Our target was a DUF1858 domain-containing protein from Bacillota, possibly just one domain of it.

Target sequence: MKKITENTKIIEVLKMDPNTAEIFFEFGMHCIGCPHASGESLGQASRAHGVDTDLLIEKLNEYFSH

Starting antibody Fv, with heavy (HC) and light (LC) chains each numbered sequentially: VH: QVQLQESGPGLVKPSETLSLTCTVSGGSMNSNIYRWGWIRQPPGKGLEWIGSIHSRGRTYYNPSLKSRVTISVDTSKNQFSLKMNSMTAADTAVYYCAREAVVIDISVGITVYAYVDYWGQGTLVTVSS VL: QSALTQPPSVSGAPGQRVAISCTGSSAKIRASAKFHWYQQLPRTAPKLLIYGSNNRASGVPDRFSGSQSGTSASLVITGLQPEDEADYFCQSDDGDGIILVFGTGTKVTVL

Predicted structure:
Amino acid sequence: MKKITENTKIIEVLKMDPNTAEIFFEFGMHCIGCPHASGESLGQASRAHGVDTDLLIEKLNEYFSH
Amino acid sequence: QVQLQESGPGLVKPSETLSLTCTVSGGSMNSNIYRWGWIRQPPGKGLEWIGSIHSRGRTYYNPSLKSRVTISVDTSKNQFSLKMNSMTAADTAVYYCAREAVVIDISVGITVYAYVDYWGQGTLVTVSS
Amino acid sequence: QSALTQPPSVSGAPGQRVAISCTGSSAKIRASAKFHWYQQLPRTAPKLLIYGSNNRASGVPDRFSGSQSGTSASLVITGLQPEDEADYFCQSDDGDGIILVFGTGTKVTVL
């Protein structure tokens, strides 16, 4: 399993498992449908939304570890 | 071709717990793009989504039912199940198990949506005293 | 208060065109939402007709078509046939593809 980092793009996470969309929603990241979202890294998107990047990455890696 | 079959009792007493199992054949439950869901239809009425489960065990519930619903999965048996507590006459319905397909659409930004591509035959559950 | 409202019934003679609307509440349905359609023949389980607003499922005749405008969708049946007499449901989701929301349903009667 490839480890998710702040450099991972949102679209890459969604392609691994599109059900991860709810995790982004839980962090208040409702802009995954915005025109620019396909190129954003987790770090870029979390900083733009004021989201704790490390916690987001932790939750995503935890999701894929099970 | 994937097939879904509900099993469980057709009669439940008021206040008791409904327990249904769906057996999946003709395919594996291990794909990341599917969820395994339950949908009900009271006689002569519309469809109500109850909830769904991913093969890793993450559950998603209709907020109006969440307090009394539990969905579980056993991928080694190709089965998933529904438990619904505190049944009343209003819960009398045909219960369907379903496969939900999850899709990414990138035509305008990123959109994630889901639809049901396979339905079980349905099983009538009557709640009667 | 349903998030997706459909007319209770529509009817047409054989060979005619019928259209079924699915009107989304803008408070509950995002503009980016996609719409799906199911046919339910009497005493049977629903069957997928249209997904992603305008794609026909495998084996569905091309007289069935779907479209979307904003938070509303439409199913059109051309060349109406007696076997099209059924209940039709639209479906969308609550924003991120997680919570499925079904329309109120439409009974199509072939005269």

All the structures and binding outcomes here were computed rather than measured.

The first mutant carried three HC changes: I to T at position 106, G to T at 109 and I to L at 110. Together they left predicted binding where it was. In CDR-H3, HC T109 rested against target P35, and HC L110 reached target I10 but lost the backbone hydrogen bonds to target I32 and G33. Gains may have offset losses, and the parent sequence stayed.

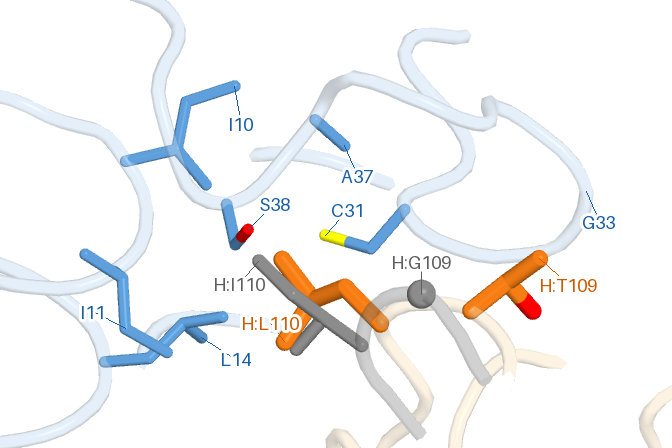
HC I110L and G109T near target I10, L14, G33 and A37, with old side chains gray, new ones orange and target residues blue. Each close-up shows one of several predicted models, with close polar atoms joined by dashes; the text counts only contacts that most of the models share.

The mutant with D to N at LC position 96 was predicted to bind about as strongly as the parent sequence. In CDR-L3, the aspartate had only grazed target A21 and F25, and the asparagine grazed just F25.

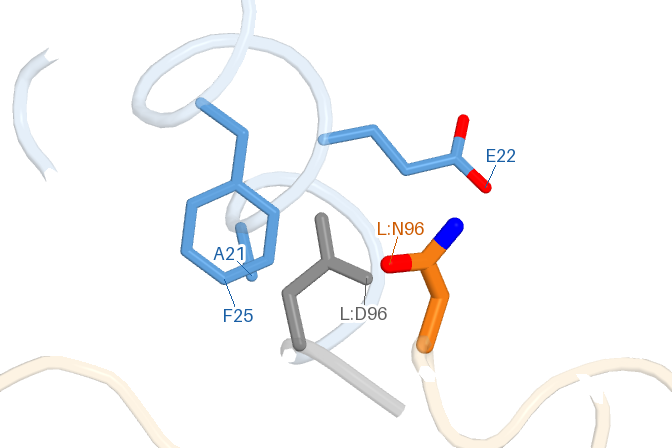
LC D96N beside target A21, E22 and F25.

Next came I to Y at HC position 33, I to L at HC 104 and I to L at HC 110. The predicted verdict was stabilizing, and this became the parent sequence. In CDR-H1, HC Y33 kept the contact with target P18 and added a hydrogen bond to the target K15 backbone, which isoleucine's side chain could not make. HC L104 held target L14 and K15 but left P18. HC L110 added packing against the hydrophobic target residues I10 and I32, this time keeping its backbone bonds. No change could be credited alone.

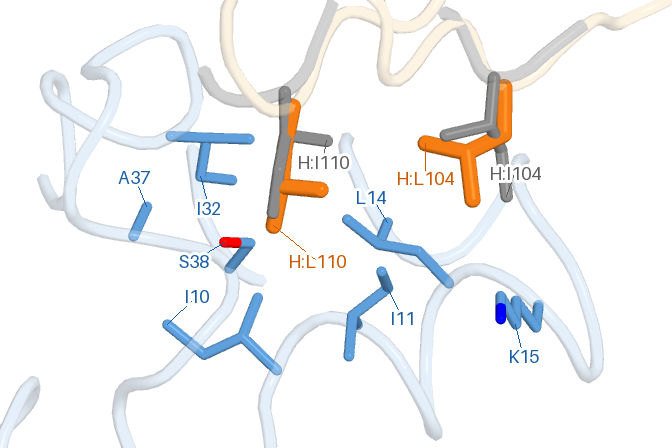
HC I110L and I104L against target I10, I11, L14, K15 and I32.

Placing Y to D at HC position 60, V to Y at HC 112 and D to W at LC 96 in the parent sequence shifted predicted binding unfavorably. Both new rings reached target F25, and HC Y112 hydrogen-bonded to target N19 and E22. But HC D60 replaced packing on target E22 with a nearby like charge, and HC L110 lost target I11 and L14. Repulsion and lost hydrophobic contact may have outweighed the gains.

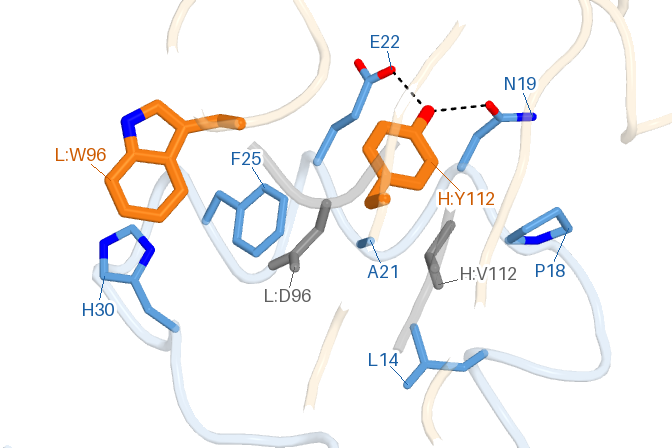
HC V112Y and LC D96W near target N19, A21, E22, F25 and H30.

Then D to N at LC position 96 returned, and this mutant was predicted to bind more strongly, becoming the parent sequence. The asparagine now settled against target A21 and F25. A neutral side chain plausibly suited this nonpolar patch beside acidic target E22, though the earlier tie suggested that the benefit depended on the surrounding residues.

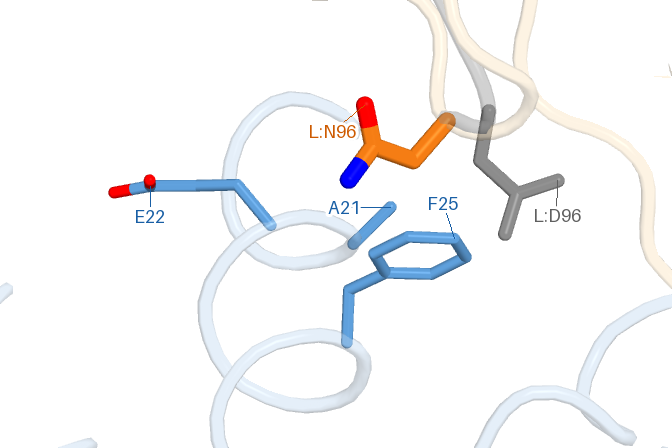
LC D96N with target A21, E22 and F25.

For R to K at HC position 35 with L to I at HC 110, the computed verdict was neutral. Lysine preserved the hydrogen bond to target N19. Isoleucine lost target I10 and the backbone bonds, without an evident net cost.

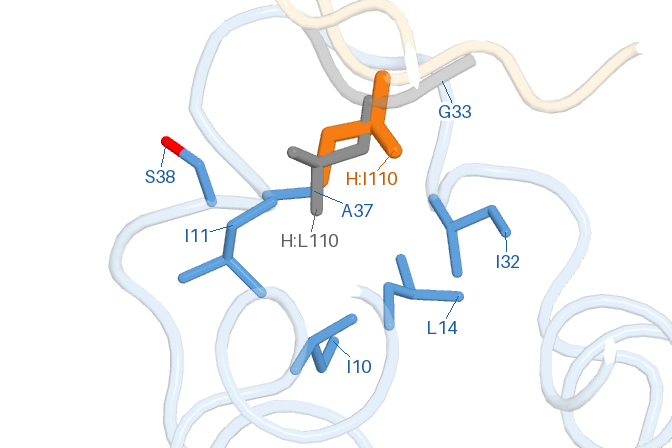
HC L110I among target I10, I11, L14, I32 and G33.

Introducing R to F at HC position 58 and G to N at HC 109 left modelled binding about the same. In CDR-H2, HC F58 gave up a salt bridge to target E22, kept target Y63 and added target H66, so aromatic packing perhaps compensated. HC N109 found no lasting partner.

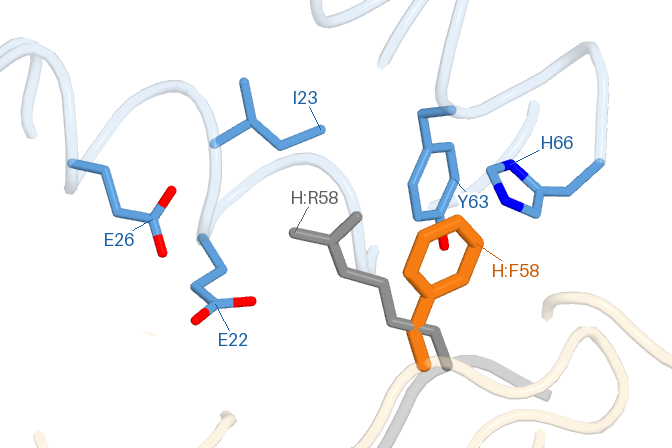
HC R58F near target E22, Y63 and H66.

The mutant with Y to F at HC position 115 was expected to bind about as strongly as the parent sequence. Neither ring held on to the target, so the hydroxyl had no interface bond to lose.

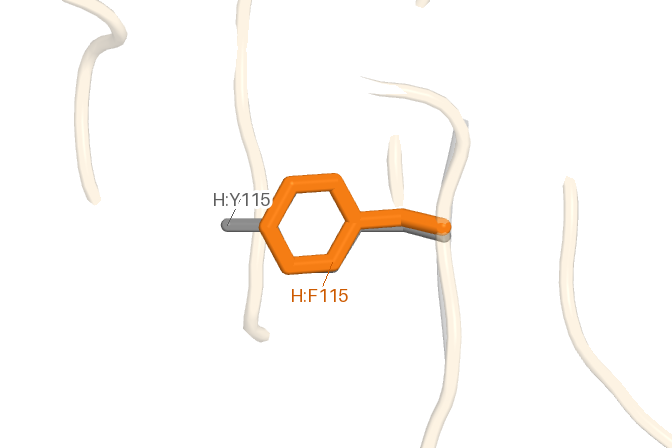
HC Y115F, with no target residue close enough to draw.

I to T at HC position 106 came next, with N to V at LC 96. The prediction was stabilizing, and both entered the parent sequence. HC 106 only brushed target I11, before and after. LC V96 kept target A21 and F25 and added E22. A small hydrophobic side chain seemed to suit that helix face, although valine was never tested alone.

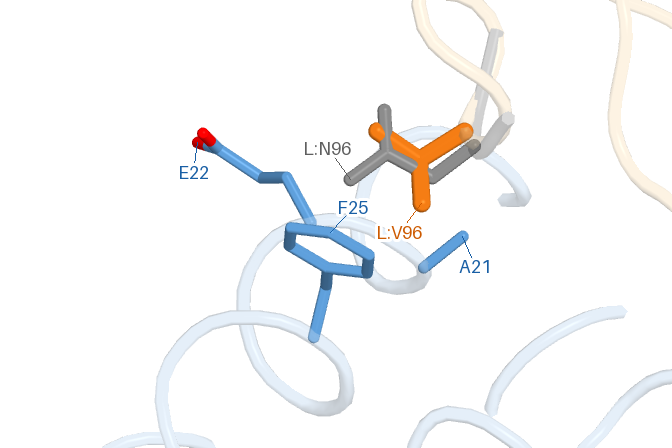
LC N96V against target A21, E22 and F25.

Putting V to Y at HC position 102 into the parent sequence weakened predicted binding. Valine had sat against target P18, whereas tyrosine merely skimmed P18 and N19, and LC V96 lost target A21 and E22. The ring was probably too large for this spot.

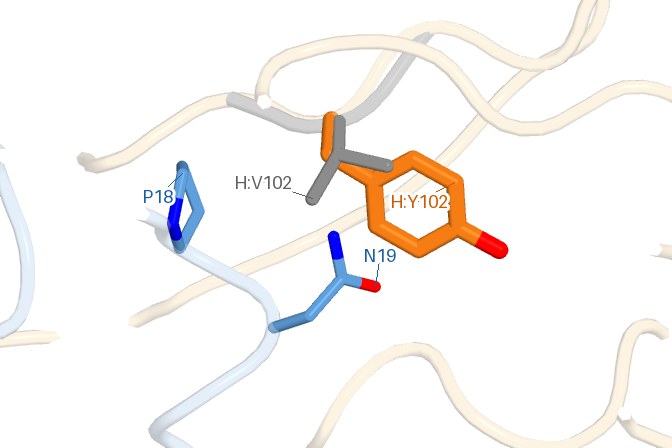
HC V102Y beside target P18 and N19.

The mutant with R to Y at HC positions 35 and 58 and T to M at HC 106 was predicted to bind far less strongly. It could not be placed reliably on the target, so there were no new contacts to explain the result. The arginines had supplied a hydrogen bond to target N19 and the salt bridge to target E22, but the blame could not be assigned.

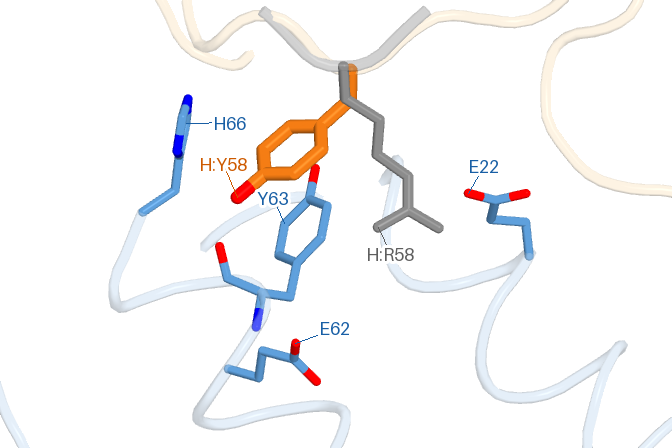
HC R58Y, laid onto the parent sequence's pose, near target E22, Y63 and H66.

For L to W at HC position 110, V to I at HC 112 and I to K at LC 98, the computed verdict was strongly destabilizing. HC W110 lost target A37 and both backbone bonds, suggesting that tryptophan was too bulky. HC I112 still touched target P18 and A21, and LC K98 touched target E22 without forming a salt bridge. LC V96 again lost target A21 and E22.

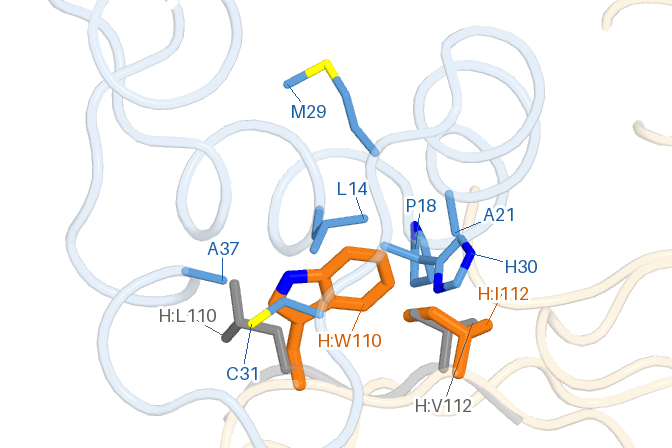
HC L110W and V112I near target L14, P18, A21 and A37.

Three HC changes, Y to R at position 33, R to S at 58 and Y to F at 60, shifted predicted binding sharply downward. HC R33 reproduced the tyrosine's contacts, but HC S58 and F60 no longer engaged the target. Target E22 lost three partners, counting LC V96, and hydrogen bonds to target M16 and D17 disappeared. That collective loss was the likely cause.

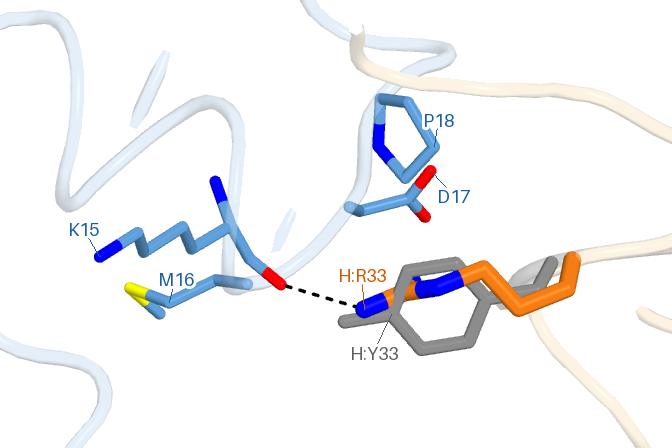
HC Y33R beside target K15, M16, D17 and P18.

The mutant with A to P at LC position 57 was expected to bind about as strongly as before. This CDR-L2 position made no stable contact with the target in either form.

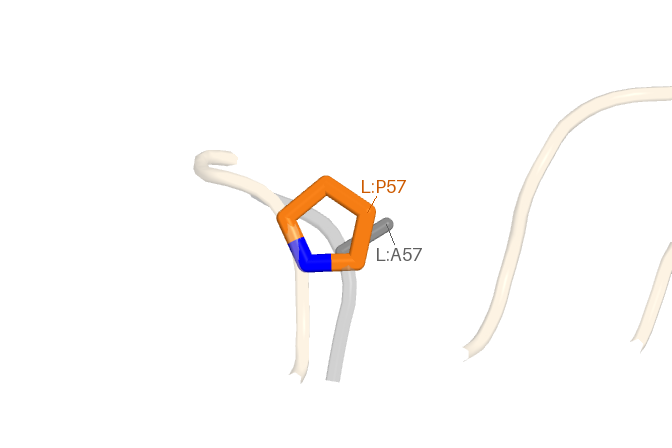
LC A57P, with no target residue within drawing range.

Pairing G to T at HC position 109 with A to P at LC 57 was also predicted to be neutral. Threonine lay against the target loop at G33, C34 and P35, which glycine had only brushed, but HC L110 lost target I10, perhaps cancelling the gain. The proline still had no target partner.

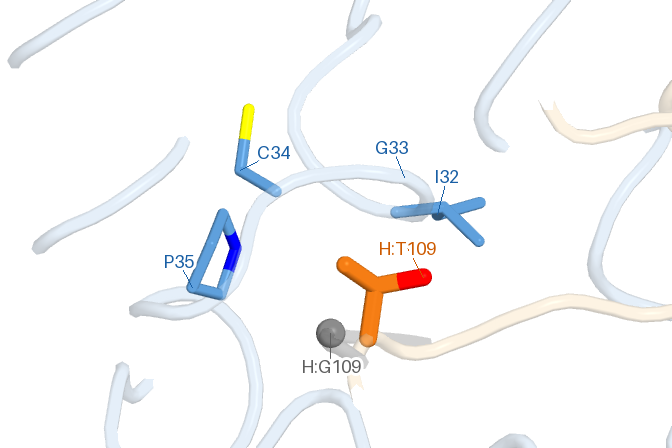
HC G109T along target I32, G33, C34 and P35.

R to F at HC position 58, placed alone in the parent sequence, left predicted binding unchanged. The ring again traded the salt bridge with target E22 for packing on target H66, while keeping Y63. That bridge was apparently replaceable.

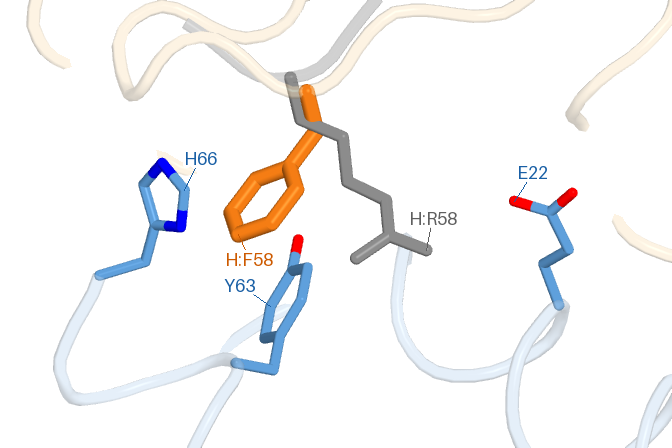
HC R58F with target E22, Y63 and H66.

The mutant with R to K at HC position 56, L to I at HC 110 and I to Y at LC 98 was predicted to bind much less strongly. HC K56 lost the salt bridge to target D17 and most of its hold on target H66. HC I110 lost target I10 and one backbone bond, while LC Y98 still met target E22. Isoleucine had been tolerated before, so suspicion fell on the other two changes, particularly the lysine.

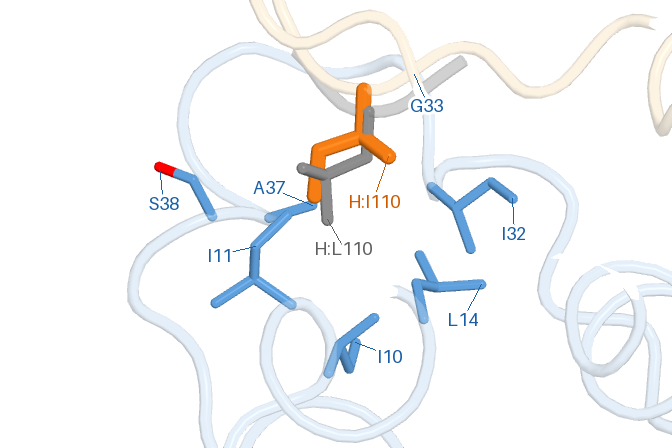
HC L110I near target I10, I11, L14, I32 and G33.

For G to R at HC position 57, the modelled verdict was neutral. Glycine had been at the fringe of target H66, and arginine found no steady partner. New contacts from HC H54 to target N19 and Y63 brought no evident benefit.

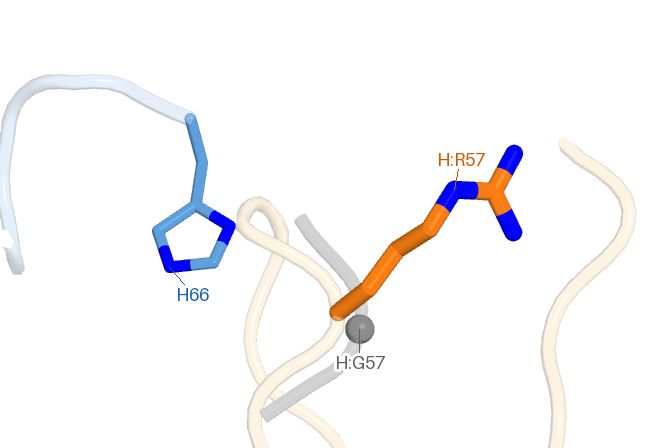
HC G57R near target H66.

The best design therefore carried HC Y33, HC L104, HC T106, HC L110 and LC V96. It was predicted to bind far better than the start, with a confidently modelled interface.

Final sequence: VH: QVQLQESGPGLVKPSETLSLTCTVSGGSMNSNYYRWGWIRQPPGKGLEWIGSIHSRGRTYYNPSLKSRVTISVDTSKNQFSLKMNSMTAADTAVYYCAREAVVLDTSVGLTVYAYVDYWGQGTLVTVSS VL: QSALTQPPSVSGAPGQRVAISCTGSSAKIRASAKFHWYQQLPRTAPKLLIYGSNNRASGVPDRFSGSQSGTSASLVITGLQPEDEADYFCQSDDGVGIILVFGTGTKVTVL

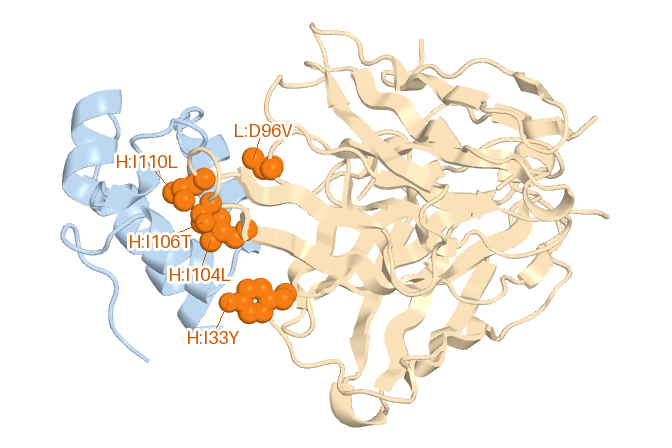
The whole final complex, with the target pale blue, the binder pale orange and side chains that differ from the start as orange spheres.

So what did this target want? The predictions favored aliphatic side chains at the center: leucine at HC 110 against target I10, I11, L14 and A37, with backbone bonds to the I32 and G33 loop, and leucine at HC 104 over target L14 and K15. They favored small valines at HC 102, HC 112 and LC 96, along the target helix from P18 to F25.

Around that center, they favored polar partners: HC N32 and Y33 for the target backbone at M16 and K15, a hydrogen-bond donor at HC 35 for target N19, and HC H54 and R56 for target D17. HC Y60 and LC I98 covered target E22, and HC 58 accepted arginine or phenylalanine.

They disfavored tyrosine at HC 102 and, on the less certain evidence of combined changes, large rings at HC 110, HC 112 or LC 96, an acid beside target E22, and stripping the CDR-H2 contacts with target D17 and E22.